Mutating a nanobody against a Lactobacillus BppU domain protein

The target is a BppU N-terminal domain-containing protein from Lactobacillus, possibly just one domain of it. The site is a surface of beta strands and neighbouring loops, with a mix of charged, polar and hydrophobic side chains.

Target sequence: MINRIILDLSKKNNSLNEIIRLRQGENNSTEIQATVTANNQVYDLGGSAVELHMKKPDYEVYVEKATINNNEIICKLTSDAVKFAGKATAYFQITNKNSVVTTEDFKLDILPALNPVKKKDPNEPQPIDLQILK

Starting nanobody: QVQLQESGGGLVQAGGSLRLSCAASGNIFSRLASGWYRQAPGKEREFVASILRLGDTIYADSVKGRFTISRDNAKNTVYLQMNSLKPEDTAVYYCAVVQRELGSDDGLYEYWGQGTQVTVSS

Backbone model:
Amino acid sequence: MINRIILDLSKKNNSLNEIIRLRQGENNSTEIQATVTANNQVYDLGGSAVELHMKKPDYEVYVEKATINNNEIICKLTSDAVKFAGKATAYFQITNKNSVVTTEDFKLDILPALNPVKKKDPNEPQPIDLQILK
Amino acid sequence: QVQLQESGGGLVQAGGSLRLSCAASGNIFSRLASGWYRQAPGKEREFVASILRLGDTIYADSVKGRFTISRDNAKNTVYLQMNSLKPEDTAVYYCAVVQRELGSDDGLYEYWGQGTQVTVSS
């Protein structure tokens, strides 16, 4: 399944993109094709390295390498990216000799598989939350 | 905050080698990139090299093939191995780290070291 999205570098309004839906545990079957914009113009990705940064439903951060083809970001999601069912938030990092920039966030909805990996308990203490509560 | 401390600079003859180190302290999350920049007197600061979260490296054309960036995550340290040094490499070298926390709309955060002098004599 190919999902085409447009991501802006301004990070001002990231709620307009469609939510990418996929099933838990799929491997390289969901592809993201992203066009990046800045100042109302298509951003040139030439010579850049691209990484997906994603907060998974279990709150762990997942990073995956993406490629560039025809000035689009191409990212095939691995089974590690979609291990747990639930909502995830991600952005692309674009890095070259001149800059490090990141896109606005986009959202994924990971649907349960037939034999899902157990989702993290929402009542389970988080290390950061425990530090805040002191 | 994040503090970056460079070391390993000095005076070296052309053709020689130096290894720079950048040790990070504080609550650092090197989730985007770590790298090196340099500034010669009267010139703008310029990019030298960076290493990304997954280990990909990027080099300025002027140093490619001579410089190698690397990282030791256990020590929170980034290195720049500089070989075949030229007088044109003379500059203050700065370590930098770029971060962004996911779910935070605070944008990119840049942290810089204070710099280490590299002088290459002919």

Every structure here is computed, and each reported effect rests on a prediction of the interface, not a measurement. Numbering runs sequentially along each chain, with no antibody scheme. Each round mutates the best design so far, called the parent.

We begin with L54->F in CDR2. The leucine packs against the target's E51, V63, E64 and K65, and its backbone hydrogen-bonds to E51. The mutant is predicted to bind far more loosely than the parent, and is dropped. The model cannot place it with confidence, perhaps because a rigid ring does not fit where leucine does.

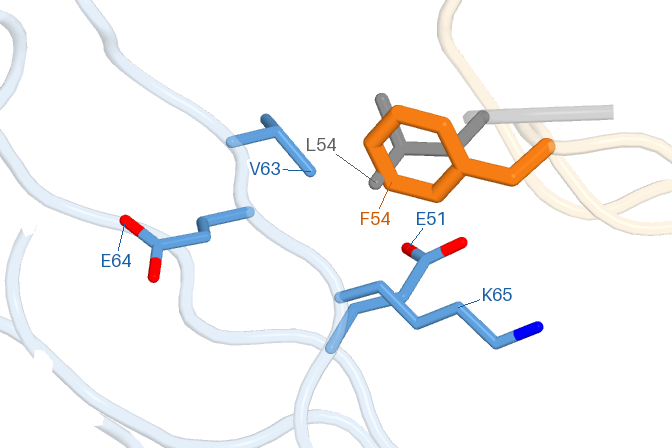
L54->F by target E51, V63, E64 and K65, with the old side chain gray, the new one orange and target residues blue. These views use one predicted model apiece and draw its polar contacts as dashes; some don't hold up in repeat predictions, and the text doesn't count them.

Next door is R53->Y. The arginine rests on the target's V63 and makes a backbone hydrogen bond to E51. This is likely an improvement, and it becomes the parent. Tyrosine keeps those contacts and adds the target's H53, plausibly because a flat ring packs well against histidine.

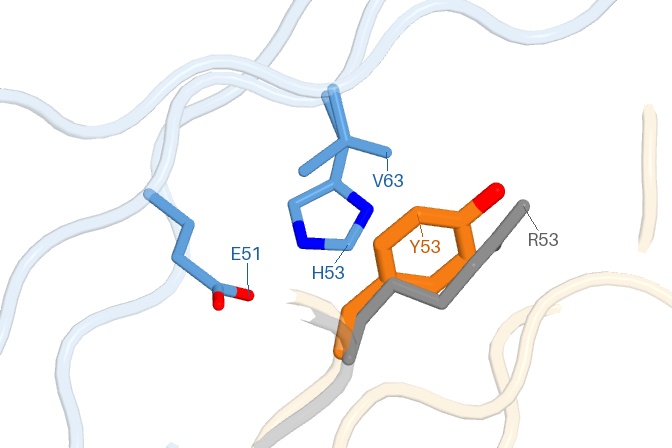
R53->Y beside target E51, H53 and V63.

Round three pairs R31->G in CDR1 with L102->P in CDR3. The arginine has no steady partner, while the leucine leans on the target's K55. Together they improve predicted binding, and both stay. Glycine makes no steady contact either, but proline reaches the target's H53, M54, K55 and Y91. Binder R100 and G103 gain backbone hydrogen bonds to target Y91 and D105, while binder L32 loses its bond to Q93. CDR3 may be seated better, though neither mutation can claim the credit alone.

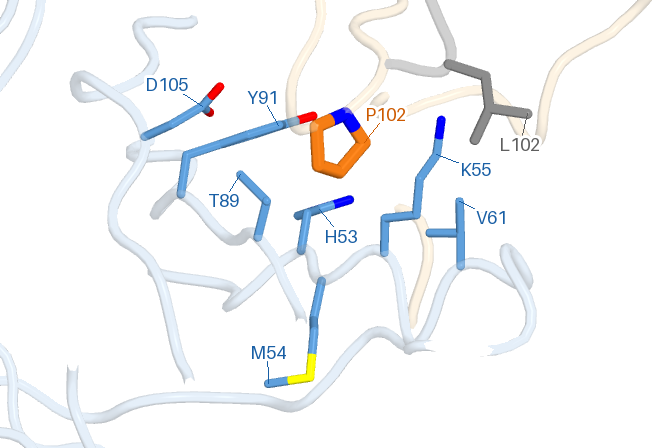
L102->P near target H53, M54, K55 and Y91, with the old binder laid onto the new pose.

I58->F changes a CDR2 residue lying against the target's T95, N96 and K97. It is expected to underperform the parent, so isoleucine stays. The ring adds the target's A49, but binder L32 comes away from H53, Y91 and Q93. Extra bulk here may cost packing elsewhere.

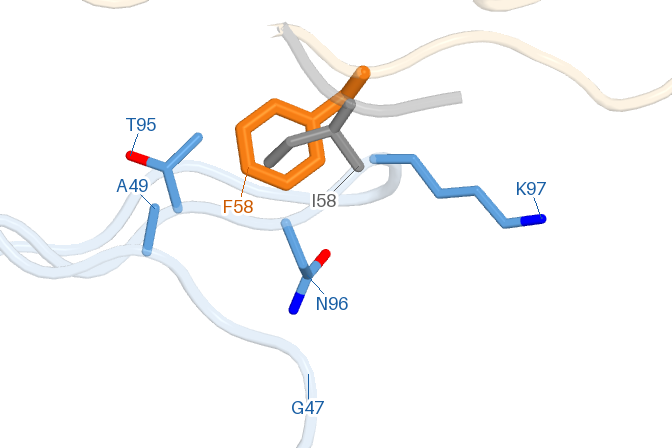
I58->F by target A49, T95, N96 and K97.

Round five combines P102->F, D106->E and L108->P. The proline sits on the target's H53, M54, K55 and Y91, the aspartate has no steady contact, and the leucine packs on target T102. Carrying all three, the binder improves in predicted binding and takes over as parent. Phenylalanine extends the patch to target V61 and T89. E106 finds no lasting partner, P108 only grazes the target, and binder R100 loses its backbone bond to Y91. The ring's wider coverage is a plausible cause, though it is not tested alone.

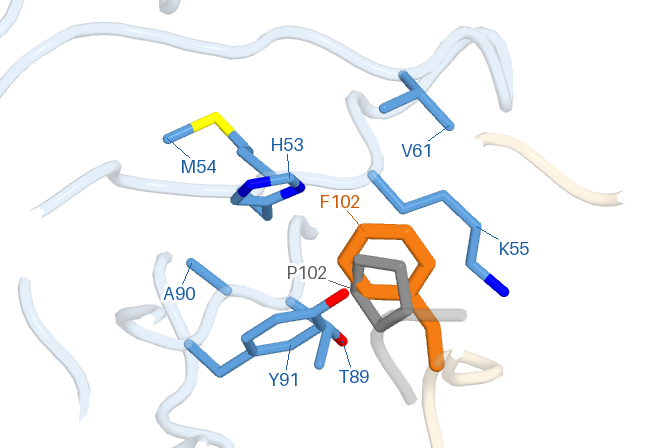
P102->F among target H53, M54, K55, V61, T89 and Y91.

Next come V98->L and R100->M. The valine touches the target's V100. The arginine packs on target Y91 and T102, hydrogen-bonds to T102 and the T103 backbone, and forms a salt bridge with target D105. Predicted binding is far looser, and the pair is discarded. No reliable pose emerges. Methionine cannot make arginine's polar side-chain contacts, which may explain it, although leucine could contribute.

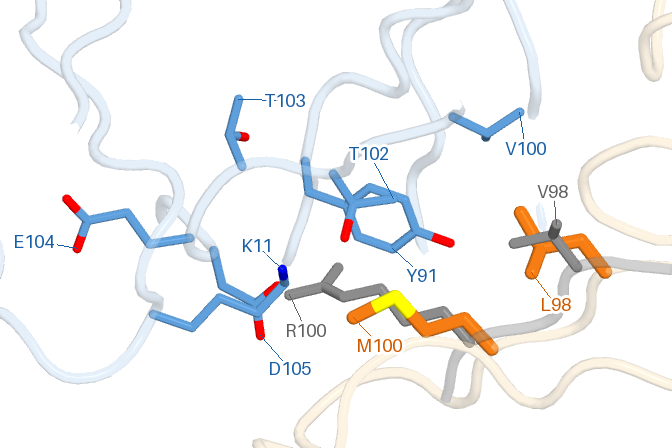
R100->M and V98->L near target Y91, V100, T102, T103 and D105.

Round seven tries L52->N, D56->I and G103->N. The leucine packs on the target's E51 and T95, the aspartate pairs with K65, and the glycine's backbone bonds to target D105. This is likely a large setback, and the parent stands. The binding mode is uncertain. Lost hydrophobic packing, a lost salt bridge or a less flexible loop could each be responsible.

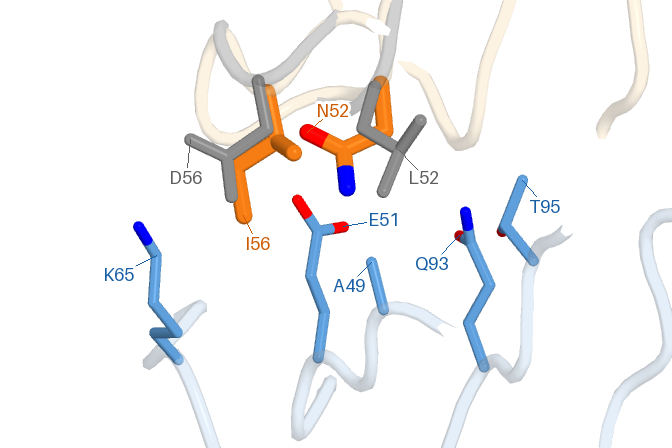
L52->N and D56->I near target E51, K65 and T95, with the variant laid onto the earlier pose.

L52->Y, V98->H and F102->L then alter the residues that touch, respectively, the target's E51 and T95, its V100, and the patch around K55 and Y91. In the model they badly damage binding, and none is kept. Again there is no trustworthy pose. The starting design docks with leucine at 102, so the other two mutations look more suspect.

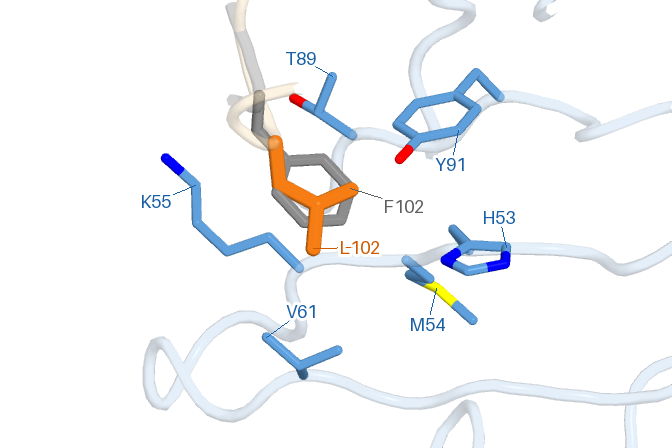
F102->L by target H53, M54, K55 and Y91.

Round nine introduces L54->P and F102->P, replacing the leucine at the target's E51 and V63 and the ring over K55 and Y91. The pair is predicted to fall far short of the parent and is set aside, with no clear placement on the target. An earlier parent had proline at 102, which points toward position 54, where proline could distort the backbone that bonds to E51.

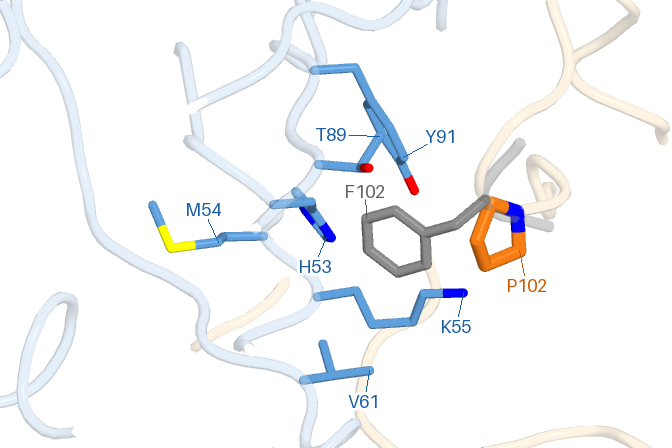
F102->P by target H53, M54, K55 and Y91, with the variant laid onto the earlier pose.

I58->F returns on the current parent, where isoleucine still touches the target's T95, N96 and K97. Carrying it, the binder has weaker predicted binding, so it is dropped. The ring again adds A49, but this time nothing is lost elsewhere. The contacts do not explain the result, and displacing binder L32 cannot be the whole story.

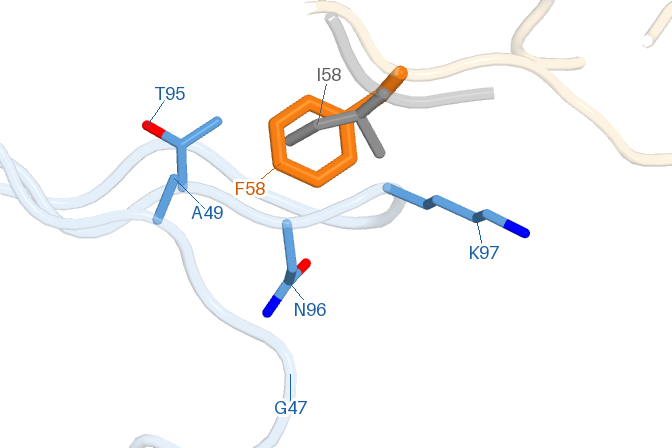
I58->F against target A49, T95, N96 and K97.

Round eleven brings L32->V, V98->I and P108->R. The leucine packs on the target's Y91 and Q93, here with a backbone bond to Q93. The valine touches target V100, and the proline brushes V100 and T102. The computed binding is probably indistinguishable from the parent's, and the parent stays. V32 only skims the surface, I98 keeps its contact, and R108 hydrogen-bonds to the target's V100 backbone. Gains and losses may cancel.

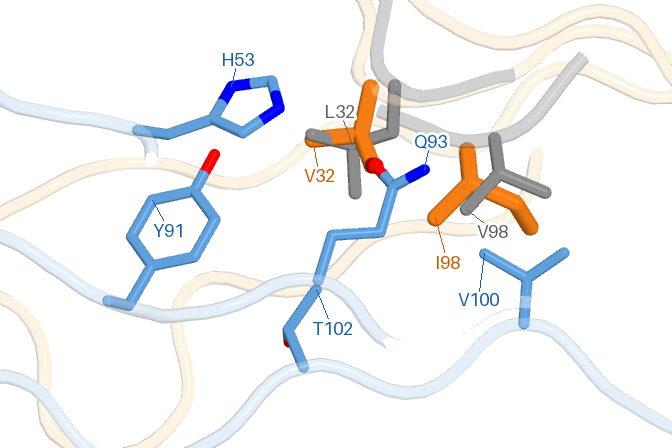
L32->V and V98->I near target Y91, Q93 and V100.

Now come A33->V and V98->T. The alanine lightly touches the target's Q93 and V100, and the valine packs on V100. The pair is likely an improvement and is carried forward. Both new residues pack on target V100, while binder L32 loses Y91. The larger side chain at 33 may fill spare room, but its effect cannot be separated from threonine's.

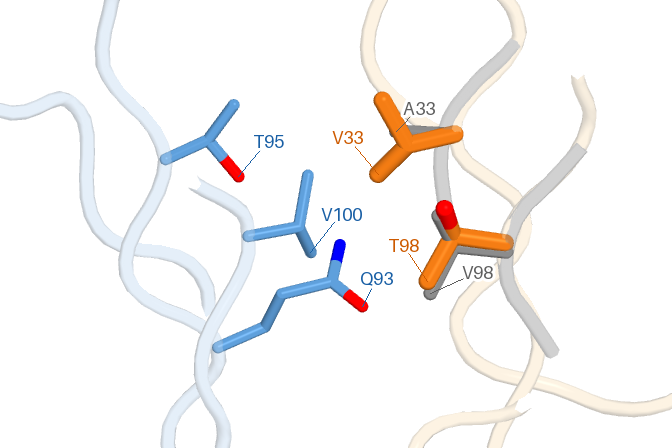
A33->V and V98->T around target Q93, T95 and V100.

Round thirteen makes G31->S and T98->F. The glycine grazes the target's H53, Y91 and Q93, and the threonine rests on V100. Introduced together, they improve predicted binding and give a new parent. Serine has no steady contact, and phenylalanine packs on the same target valine. A ring may bury that hydrophobic side chain more fully, though serine could also help by shaping CDR1.

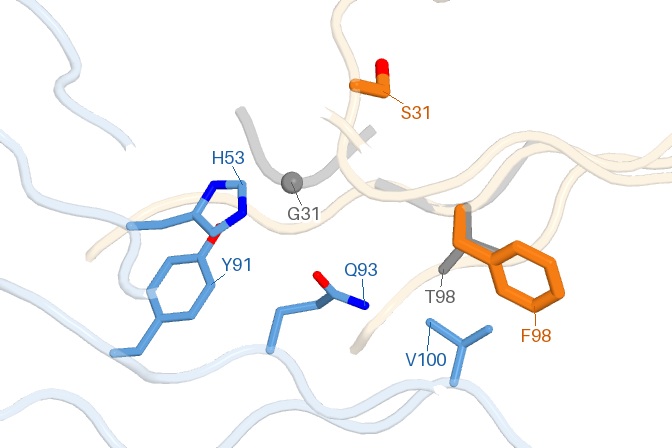
T98->F and G31->S near target H53, Y91, Q93 and V100.

Y53->R and F98->I replace two rings: the tyrosine on the target's H53 and V63, whose backbone bonds to E51, and the phenylalanine on V100. The variant is expected to underperform the parent and is not kept. Both replacements touch the same packing partners, but the E51 bond disappears, and binder R100 moves off the target's K11. The result agrees with round two's preference for tyrosine, although isoleucine may share the blame.

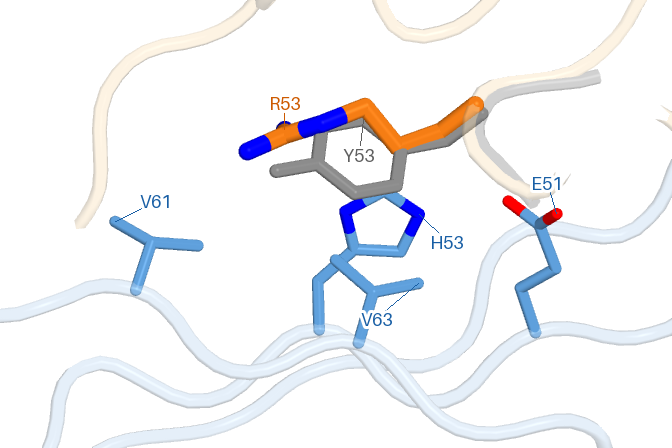
Y53->R beside target E51, H53 and V63.

D56->E lengthens the acid that forms a salt bridge with the target's K65. Predicted binding is about the same, so aspartate stays. Glutamate makes the same bridge, suggesting that the flexible lysine accepts either length.

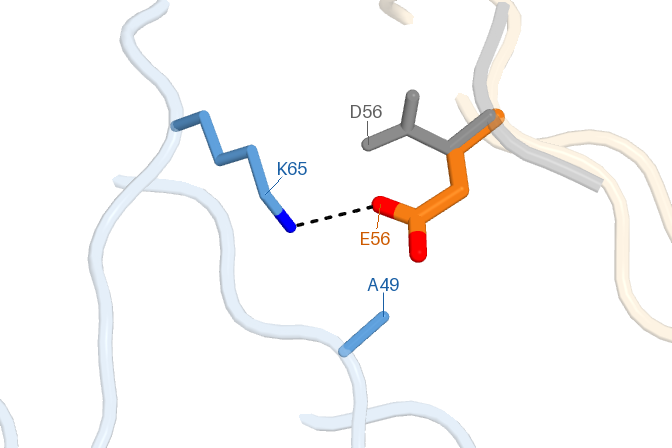
D56->E by target A49 and K65.

Round sixteen combines L32->V and D105->E. The leucine packs on the target's H53, Y91 and Q93, while the binder's aspartate only brushes S10, K11 and K12. This is likely a wash, and the parent remains. Valine keeps H53 and Q93 but loses Y91, and glutamate stays at the fringe by the lysines. Both positions seem to tolerate a conservative swap.

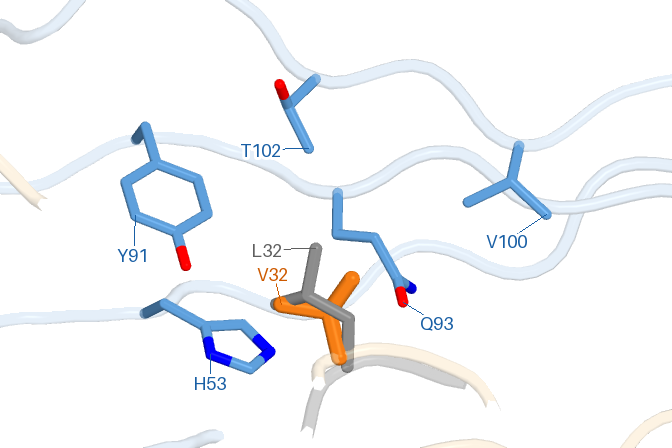
L32->V near target H53, Y91 and Q93.

Then come F98->L and R100->S. The ring covers the target's V100. The arginine has its bonds to target T102, T103 and D105, and packs on Y91 and the like-charged K11. In the model the pair greatly weakens binding, and it is dropped. Leucine still touches V100, but serine barely reaches Y91. Binder F102 trades target V61 for A90, and binder G107 loses a backbone bond to K11. Losing arginine's network is the likeliest cause, although both rounds that remove it also put leucine at 98.

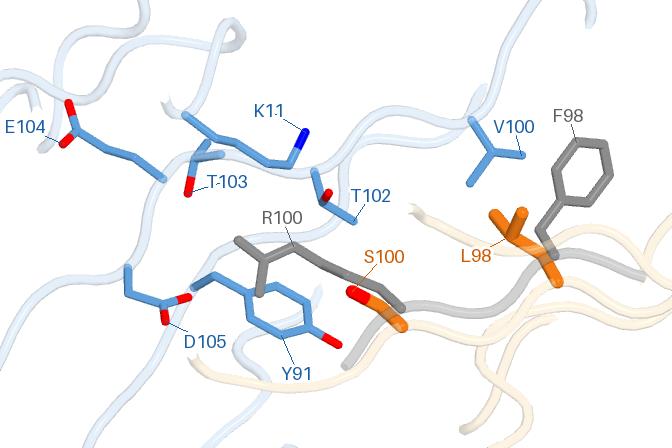
R100->S and F98->L near target K11, Y91, V100, T102 and D105.

The best design overall comes from round thirteen. It has a confidently modelled interface and is predicted to bind far better than the start. Its net mutations are R31->S, A33->V, R53->Y, V98->F, L102->F, D106->E and L108->P.

Final nanobody: QVQLQESGGGLVQAGGSLRLSCAASGNIFSSLVSGWYRQAPGKEREFVASILYLGDTIYADSVKGRFTISRDNAKNTVYLQMNSLKPEDTAVYYCAVFQREFGSDEGPYEYWGQGTQVTVSS

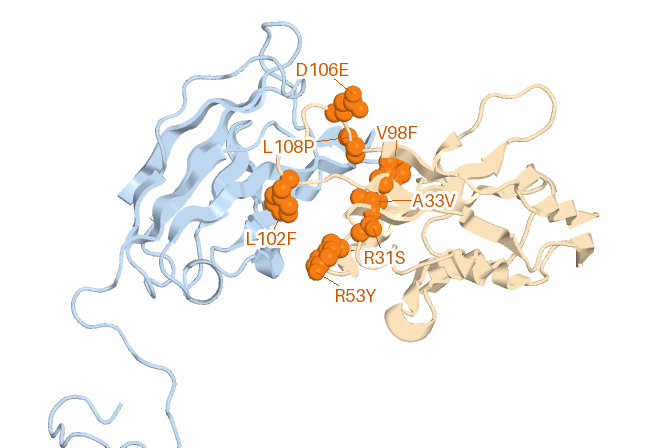
The whole final complex, with the target pale blue, the binder pale orange and side chains that differ from the start as orange spheres.

For this target, the predictions favor hydrophobic packing across the strands, supported by a few polar anchors. In CDR2 they favor tyrosine at 53 against the target's H53 and V63, leucine at 54, and backbone hydrogen bonds from both to E51. An acid of either length at 56 meets target K65, and the best design keeps leucine at 52 and isoleucine at 58. The framework's F47 and D61, never varied, contact target K97.

In CDR3, the favored design has phenylalanine at 102 over the patch around target K55 and Y91, and arginine at 100 reaching target T102, T103 and D105. Binder F98, V33 and P108 gather around target V100, while leucine or valine at 32 lies against Q93. Much of this support comes from combined mutations, so individual contributions remain uncertain.

The clearest things to avoid are phenylalanine at 54 or 58, each unfavorable on its own. On the weaker evidence of grouped mutations, the predictions also discourage proline at 54, asparagine or tyrosine at 52, and giving up the arginine at 100.